# Mutating a helical minibinder against a Clostridium isochorismatase-like protein

The target was an isochorismatase-like domain-containing protein from Clostridium, and the sequence used may be just one of its domains. The binding site consisted mostly of loops, with some helical residues alongside.

Target sequence: MDSVLFIVDMNNGFAREGALSSERVEKIIPNIVKVIEEFKDNGDRIVAFTDSHKKDAAEFKSFPPHCVEGTAECELVDEIKAYEEDMKVIKKNSTNAFLEEETQIEVNDLINKGVKKWYVTGCVTDICVKQFTLTLKTYFNKENLDMDVIVIKNCVDTFDAPGHSAEEMNKYSFMDMLQAGIEVIEEF

Starting binder, 68 residues: GLEELFERVAEKAVEFFEKNRTPEGNRYFYERVRLYMSFKRAMRRGKKEEAYRIYEEAKDLLEEILRQ

Computed backbone of the complex, before any changes:
Amino acid sequence: MDSVLFIVDMNNGFAREGALSSERVEKIIPNIVKVIEEFKDNGDRIVAFTDSHKKDAAEFKSFPPHCVEGTAECELVDEIKAYEEDMKVIKKNSTNAFLEEETQIEVNDLINKGVKKWYVTGCVTDICVKQFTLTLKTYFNKENLDMDVIVIKNCVDTFDAPGHSAEEMNKYSFMDMLQAGIEVIEEF
Amino acid sequence: GLEELFERVAEKAVEFFEKNRTPEGNRYFYERVRLYMSFKRAMRRGKKEEAYRIYEEAKDLLEEILRQ
């Protein structure tokens, strides 16, 4: 086992039909599925993170309610959910999946199994993807581990809205990642 | 048209947020993102009555924001 694929927040709530869903994010689904098939065929590990909050989550003071436990918004989009038995799915209650104890256990298990290449996909580029990816890279630095953290550009995106240009947010996020020593590749 | 009116409301809200970056202001920013995405989705699907209701909600939110 040489590689792991992380899939961040490809929930219905962001990628299909939900309060914060966007067409840009929906359009990356086929690209992510192609990568899932490659990892499945190679026997490499796949880990998905799904946003999941209680009705009274502290996060809702800064964000409108979204991905409330028990709702369809919390479920992976159907195209990715079809591979649910080929992956580990970890629920998260924040924008940073690394903070979940289950994530830290899984990452350390994968280190012990000799994983060297750590691929990140999903949404949104400038929030959950960036936070997880930067934290993962800095965790490896802190532990003096020589690991390749890799973001796949055609498998990440963010939303367009007034005051938030998806093109600019992607650009700045990739610059931040490159500056941190994260590899950014066009496609898998 | 309705899309133009919605975009003008969204732009005014952005101007406010540029001046008022607080945790509370951030909540209103993402409420607008929610409304914006829902509006664009309704227009794309031809649900004009729904899009109009979302525009009215966005106007009400802007007025609430400006009273702060």
């Amino acid at each position: 086992m040489d590689s792991v694929l992380f899939i961040v927040d490809m929930n219905n709530g962001f990628a299909r039909e939900g309060a914060l869903s966007s067409e840009r994010v929906e359009k990356i689904i086929p690209n992510i599925v192609k990568v899932i098939e490659e990892f499945k065929d190679n026997g490499d590990r796949i880990v998905a993170f799904t946003d999941s909050h209680k009705k009274d989550a502290a996060e809702f003071k800064s964000f409108p309610p979204h991905c409330v436990e028990g709702t369809a918004e919390c479920e992976l989009v159907d195209e990715i959910k079809a591979y649910e038995e080929d992956m580990k799915v970890i629920k998260k209650n924040s924008t940073n999946a690394f903070l979940e104890e289950e994530t830290q256990i899984e990452v350390n298990d994968l280190i012990n199994k000799g994983v060297k290449k750590w691929y990140v996909t999903g949404c949104v580029t400038d929030i959950c993807v960036k936070q997880f990816t930067l934290t993962l890279k800095t965790y490896f630095n802190k532990e003096n581990l020589d690991m390749d953290v890799i973001v796949i550009k055609n498998c990440v995106d963010t939303f367009d809205a007034p005051g938030h240009s998806a093109e600019e947010m992607n650009k700045y996020s990739f610059m931040d990642m490159l500056q941190a020593g994260i590899e950014v590749i066009e496609e898998f | 048209g309705l899309e133009e009116l919605f975009e003008r409301v969204a732009e005014k809200a952005v101007e406010f947020f540029e001046k008022n970056r607080t945790p509370e202001g951030n909540r209103y920013f993402y409420e607008r993102v929610r409304l914006y995405m829902s509006f664009k989705r309704a227009m794309r699907r031809g649900k004009k009555e729904e899009a109009y209701r979302i525009y009215e909600e966005a106007k009400d939110l802007l007025e609430e924001i400006l009273r702060q």

All structures and binding changes here came from a computational model, with nothing measured. Each candidate was built on the best design so far, called the baseline, and compared with it. Mutations always refer to the binder.

## 1. A10L/R27Q/R44S

A10L/R27Q/R44S was predicted to come out behind the baseline. Ala10, on the binder's first helix, had rested against target Pro162. On its second helix, Arg27 had hydrogen-bonded to the backbone of target Phe60 and lain along target Lys61, Ser62 and Phe63, while Arg44 formed a salt bridge with target Glu23. The candidate could not be placed reliably. Shorter, neutral replacements for the arginines may have lacked the necessary reach and charge.

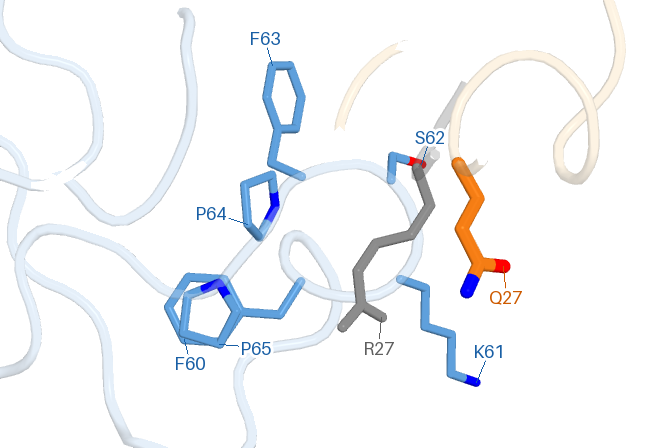
R27Q overlaid on the baseline pose near target Phe60 through Pro65, with the old side chain gray, the new one orange and target residues blue. Throughout, dashed lines are the polar contacts of just the one model drawn; the text counts only contacts that most of the models share.

## 2. F29A/M37E

Relative to the baseline, F29A/M37E probably bound worse in the model. On the binder's second helix, Phe29 had covered target Gly163, and Met37 had met target Ser22 and Phe159. No dependable pose emerged. Alanine removed a broad ring and glutamate brought charge toward an aromatic surface, either of which could have spoiled the packing.

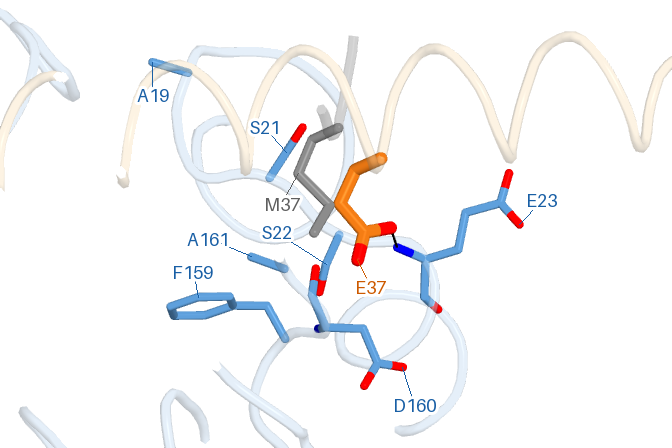
M37E beside target Ser22, Glu23, Phe159 and Asp160.

## 3. Y30W/R34Q/R41F

Predicted binding with Y30W/R34Q/R41F worsened. Along the binder's second helix, Tyr30 had leaned on target Phe63 and Pro64, Arg34 had touched target Ala19, and Arg41 had hydrogen-bonded to target Ser21 and the Gly18 backbone. The new arrangement was uncertain, but phenylalanine could not supply those hydrogen bonds, and tryptophan may have been too bulky.

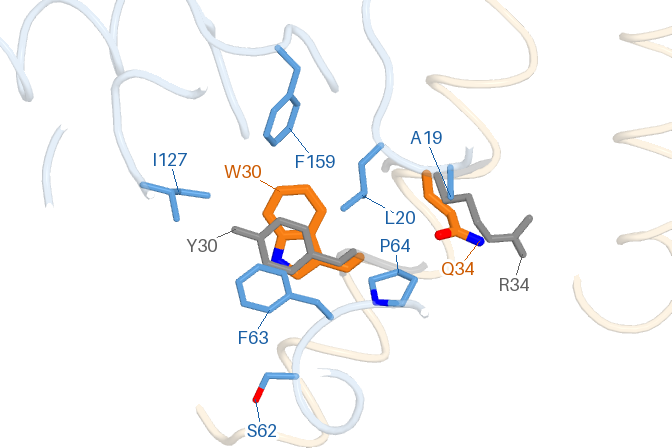
Y30W and R34Q near target Ala19, Leu20, Phe63, Pro64 and Phe159.

## 4. F29Y/Y30M

Given F29Y/Y30M, computed binding to the target rose. Where binder Phe29 had simply rested on target Gly163, the added hydroxyl of Tyr29 allowed a hydrogen bond to the target's Pro162 backbone. Binder Met30 lay against target Pro64 and Phe159, whereas tyrosine had met Phe63 and Pro64. Its flexible, nonpolar chain plausibly suited the space between the two target loops.

Elsewhere, binder Pro23 gained contact with target Ser62, and binder Glu24 formed a salt bridge with target Lys61. Binder Val33, Tyr36 and Met37 lost contact with target Phe159, Ala161 and Ser22, respectively. Both mutations entered the baseline, with the credit undivided.

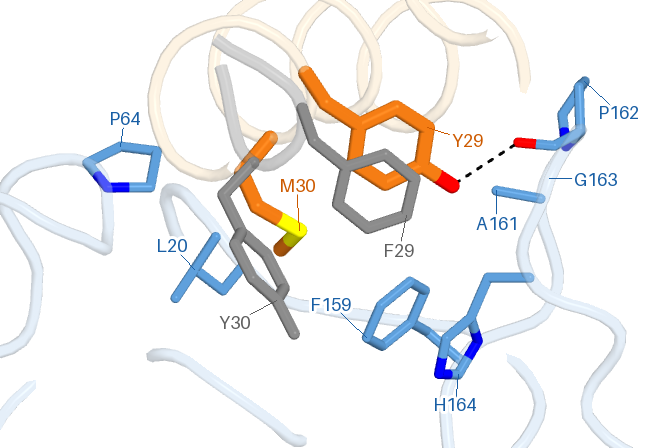
Y30M and F29Y among target Pro64, Phe159, Pro162 and Gly163.

## 5. A10K/N26E/M37R

Per the model, A10K/N26E/M37R probably lowered affinity by a wide margin, and the binder's position became unclear. Lysine and arginine put long, charged chains where binder Ala10 had faced target Pro162 and binder Met37 had faced target Phe159 and Ala161, all nonpolar partners. Binder Asn26 had hydrogen-bonded to the backbone of target Ser62, and glutamate lacks its amide donor.

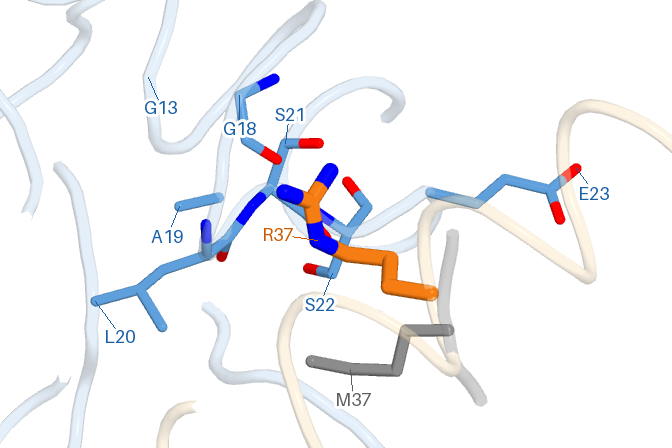
M37R overlaid on the baseline pose near target Gly18 through Glu23.

## 6. E31K/R45Y/K47E

E31K/R45Y/K47E made predicted binding much weaker. Binder Glu31 had rested on target Pro64, binder Arg45 had formed salt bridges with target Glu17 and Glu26, and Lys47, in a binder loop, had grazed target Glu17. The complex was poorly defined. Removing positive charge and adding a carboxylate beside this acidic patch offered a likely explanation.

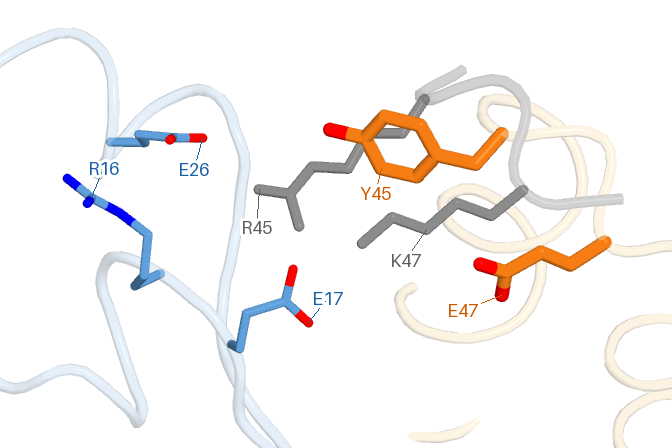
R45Y and K47E near target Arg16, Glu17 and Glu26.

## 7. M30V/E31M

M30V/E31M was expected to fall far behind the baseline. Both original binder residues had touched target Pro64, with Met30 also reaching target Phe159. The model found no convincing placement. Valine is short and branches near the backbone, so it may have failed to span the two loops, although the neighboring mutation could also have been responsible.

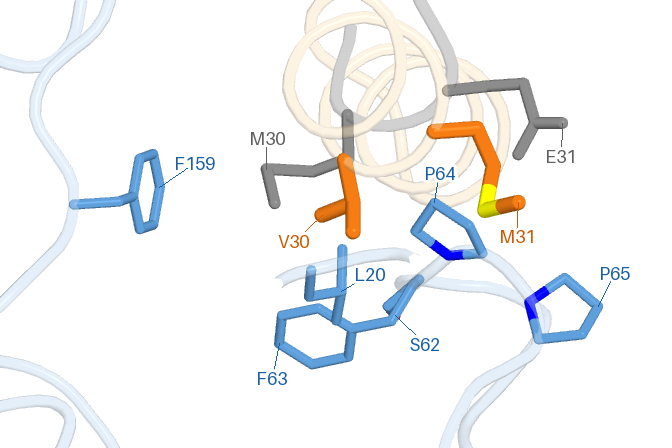
M30V and E31M overlaid on the baseline pose near target Phe63, Pro64 and Phe159.

## 8. R27Q/E31L/Y36L

Against the baseline, R27Q/E31L/Y36L was predicted to bind far worse, with no trustworthy pose. Binder Arg27 had run along target Phe60 to Phe63, hydrogen-bonding to the Phe60 and Ser62 backbones. Binder Glu31 and Tyr36 had met target Pro64 and Pro162, respectively. Glutamine may have covered less of the target than arginine, and leucine at 36 gave up the flat aromatic face that often suits proline.

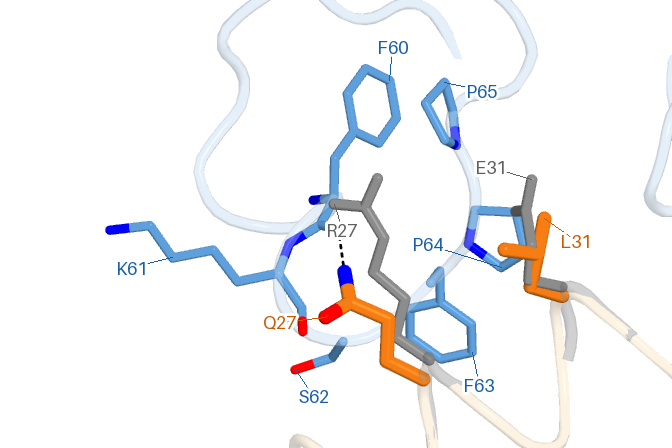
R27Q and E31L beside target Phe60 through Pro65.

## 9. A10F/E24V

Modelled binding with A10F/E24V worsened, and the docking was left unresolved. Phenylalanine may have crowded target Pro162, which the small methyl group of binder Ala10 had already reached. At the start of the binder's second helix, valine could not keep Glu24's salt bridge to target Lys61.

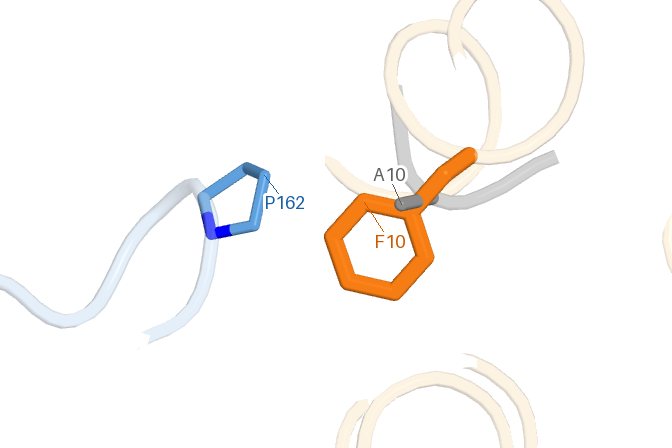
A10F next to target Pro162.

## 10. E24K/Y29F/E31S

With E24K/Y29F/E31S, computed binding dropped. The mutations reversed the binder charge facing target Lys61, removed the hydroxyl from the tyrosine that had bonded to target Pro162, and shortened the side chain against target Pro64. Without a reliable structure, these possible costs could not be separated.

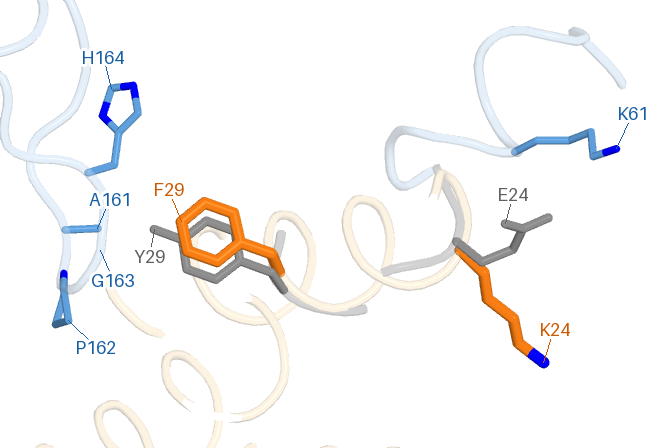
Y29F and E24K near target Lys61, Pro162 and Gly163.

## 11. A10D/R44L/R45L

According to the model, A10D/R44L/R45L probably cut affinity sharply, and no clear binding mode remained. The leucines could not replace the salt bridges from binder Arg44 to target Glu23 or from binder Arg45 to target Glu17 and Glu26. Aspartate at binder position 10 also added negative charge near nonpolar target Pro162, probably a poor match.

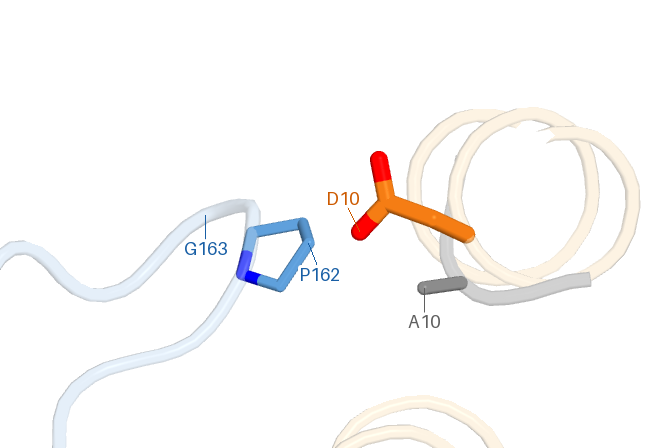
A10D overlaid on the baseline pose beside target Pro162 and Gly163.

## 12. Y29R/E31A/V33I

Y29R/E31A/V33I made predicted binding far weaker. Binder Tyr29 had bonded to the target's Pro162 backbone, binder Glu31 had met target Pro64, and binder Val33 had only brushed target Ala161 and Pro162. The candidate's placement was doubtful. Arginine can donate hydrogen bonds, but perhaps lacked the rigid ring that positioned tyrosine's hydroxyl.

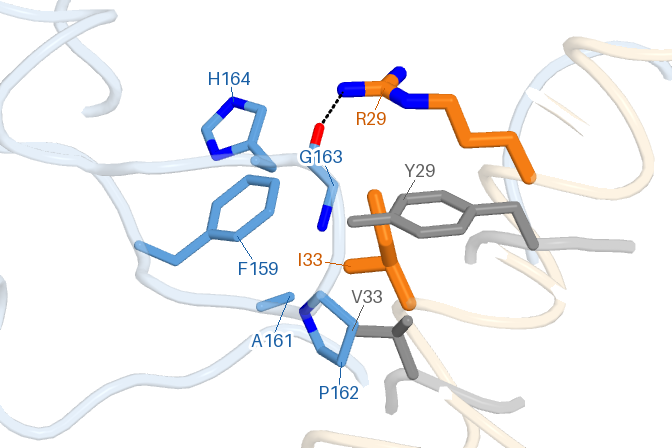
V33I and Y29R near target Phe159, Ala161 and Pro162.

## 13. E31F/R41Y

E31F/R41Y was predicted to land well behind the baseline, without a settled pose. Bulky rings replaced binder Glu31, against target Pro64, and binder Arg41, which had hydrogen-bonded to target Ser21. Tyrosine may have had the wrong geometry for that bond. Varied replacements for Glu31 had all accompanied losses, but never alone, and its contact did not explain a need for glutamate.

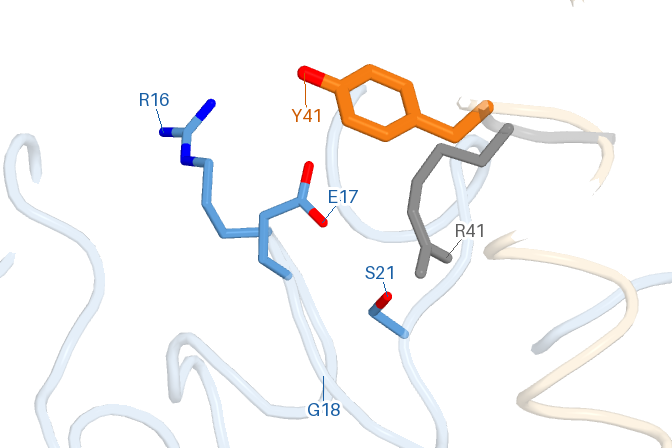
R41Y overlaid on the baseline pose near target Glu17, Gly18 and Ser21.

## 14. V14D/P23L/R45D

Compared with the baseline, V14D/P23L/R45D probably bound much worse in the model, which could not orient it with confidence. Val14, on the binder's first helix, had made nonpolar contact with target Pro162, and binder Pro23 had sat against target Lys61 and Ser62. Aspartate was likely ill suited to that packing at 14, while at 45 it may have repelled target Glu17 and Glu26.

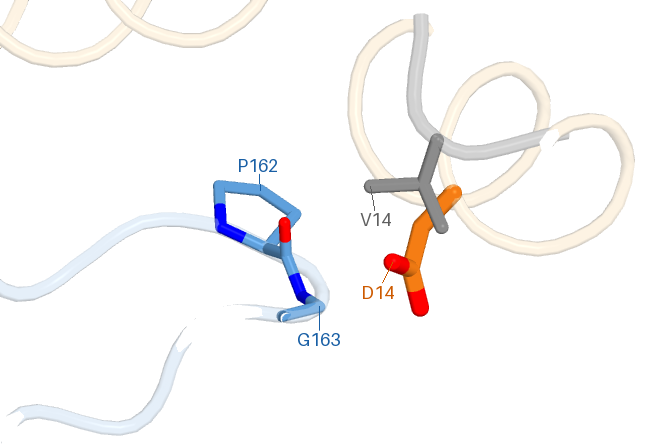
V14D beside target Pro162 and Gly163.

## 15. E11N/F17R/R21P

Predicted binding with E11N/F17R/R21P improved greatly. None of the original residues had touched the target consistently. On the binder's first helix, Arg17 now hydrogen-bonded to the backbone of target Gly163, and Asn11 lightly brushed target Pro162. Binder Pro21 stayed clear of the target but may have stiffened its own loop. The new bond was a plausible contributor, though contacts alone did not account for so large a gain. All three mutations were carried forward.

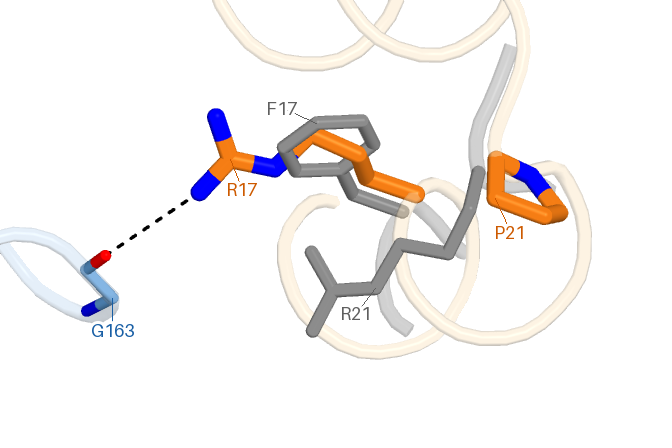
F17R and R21P, shown with target Gly163.

## 16. R34A/K48Y/E50K

Given R34A/K48Y/E50K, computed binding rose. Binder Arg34 had lain against target Ala19, Leu20 and Pro64, whereas alanine only skimmed the first two, and binder Arg27 gained contact with target Pro64. On the binder's third helix, position 48 made no lasting target contact before or after, while Lys50 formed a new salt bridge with target Glu17. That charge reversal plausibly suited the acidic patch, although its effect was not isolated. This candidate became the baseline.

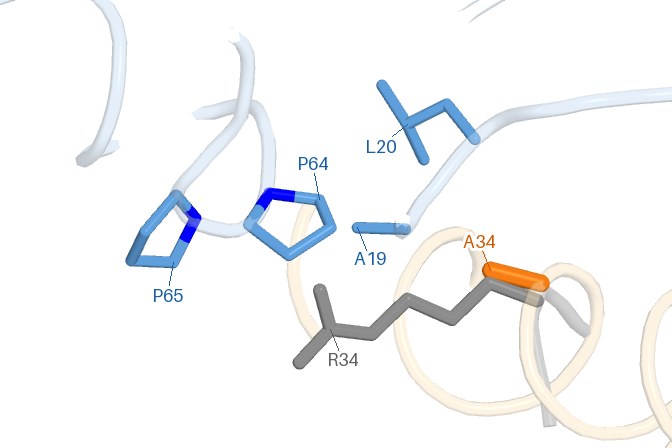
R34A near target Ala19, Leu20 and Pro64.

## 17. E3K/E24K/M37L

Per the model, E3K/E24K/M37L probably lowered affinity. Binder position 3 remained away from the target. Binder Lys24 hardly met target Lys61, losing the salt bridge, and binder Leu37 kept target Phe159 but lost Ala161. Binder Pro23 and Arg27 also lost contact with target Lys61 and Pro64, respectively.

Binder Met30 and Val33 gained contact with target Phe63 and Phe159, respectively, and binder Arg41 paired with target Glu17, but these gains apparently did not compensate. The lost pairing with Lys61 was a reasonable suspect, consistent with the earlier candidates that replaced Glu24.

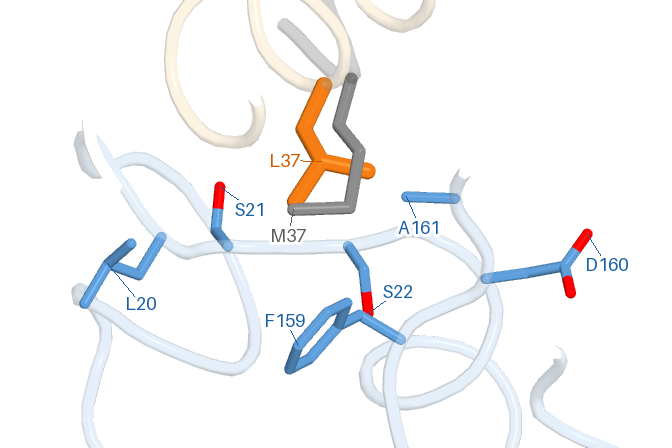
M37L near target Ser22, Phe159 and Ala161.

## 18. Y36F/M37I

Y36F/M37I left predicted binding about the same. Binder Phe36 kept tyrosine's contacts with target Ala161 and Pro162, suggesting that the hydroxyl was dispensable here. Binder Ile37 retained target Phe159 and Ala161 and added Ser22, so another nonpolar side chain seemed able to stand in for methionine. Neither mutation was kept.

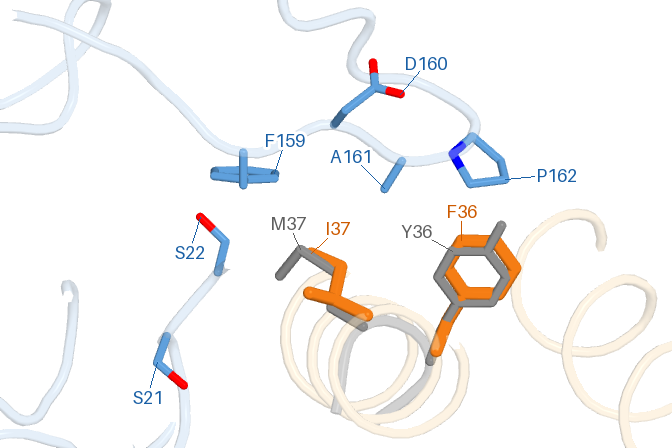
M37I and Y36F beside target Ser22, Phe159, Ala161 and Pro162.

## The resulting design and the target's preferences

Candidate 16 was the best overall, carrying E11N/F17R/R21P/F29Y/Y30M/R34A/K48Y/E50K. It was predicted to bind far better than the starting design, with a confidently modelled interface. The bond from binder Arg17 to target Gly163 was not among its final contacts, leaving that residue's role uncertain.

Final binder: GLEELFERVANKAVEFREKNPTPEGNRYYMERVALYMSFKRAMRRGKYEKAYRIYEEAKDLLEEILRQ

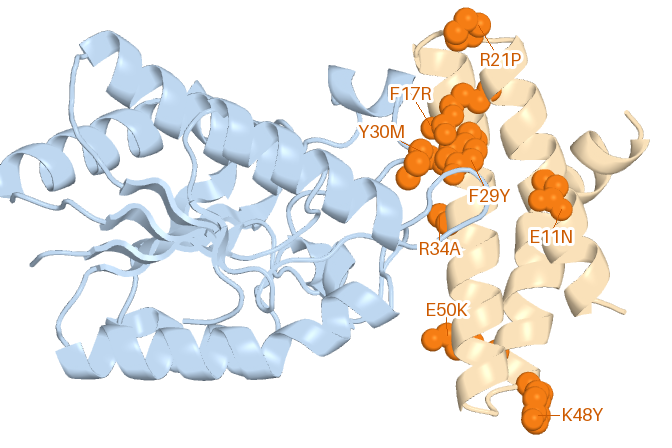
The final complex, with the target pale blue, the binder pale orange and side chains that differ from the start as orange spheres.

Because every candidate combined mutations, preferences at single positions remained inferences. The binder's second helix carried most of the interface. Around target Phe159 to Gly163, the predictions favored nonpolar packing: small Ala10 and Val14, an aromatic ring at 36, and methionine or isoleucine at 37. They also favored Tyr29, bonding to the target's Pro162 backbone, together with flexible Met30 between target Pro64 and Phe159.

Along target Phe60 to Pro64, the predictions favored keeping binder Pro23, the backbone hydrogen bonds made by Asn26 and Arg27, Glu24 opposite target Lys61, and Glu31. At the acidic patch they favored positive charge, with binder Arg44, Arg45 and Lys50 facing target Glu23, Glu26 and Glu17, and Arg41 bonding to target Ser21.

The changes to avoid, by these predictions, were larger side chains at binder position 10, charges at 14 or 37, loss of the acid at 24, aromatic rings at 41, and neutral or acidic replacements for the arginines at 27, 44 and 45.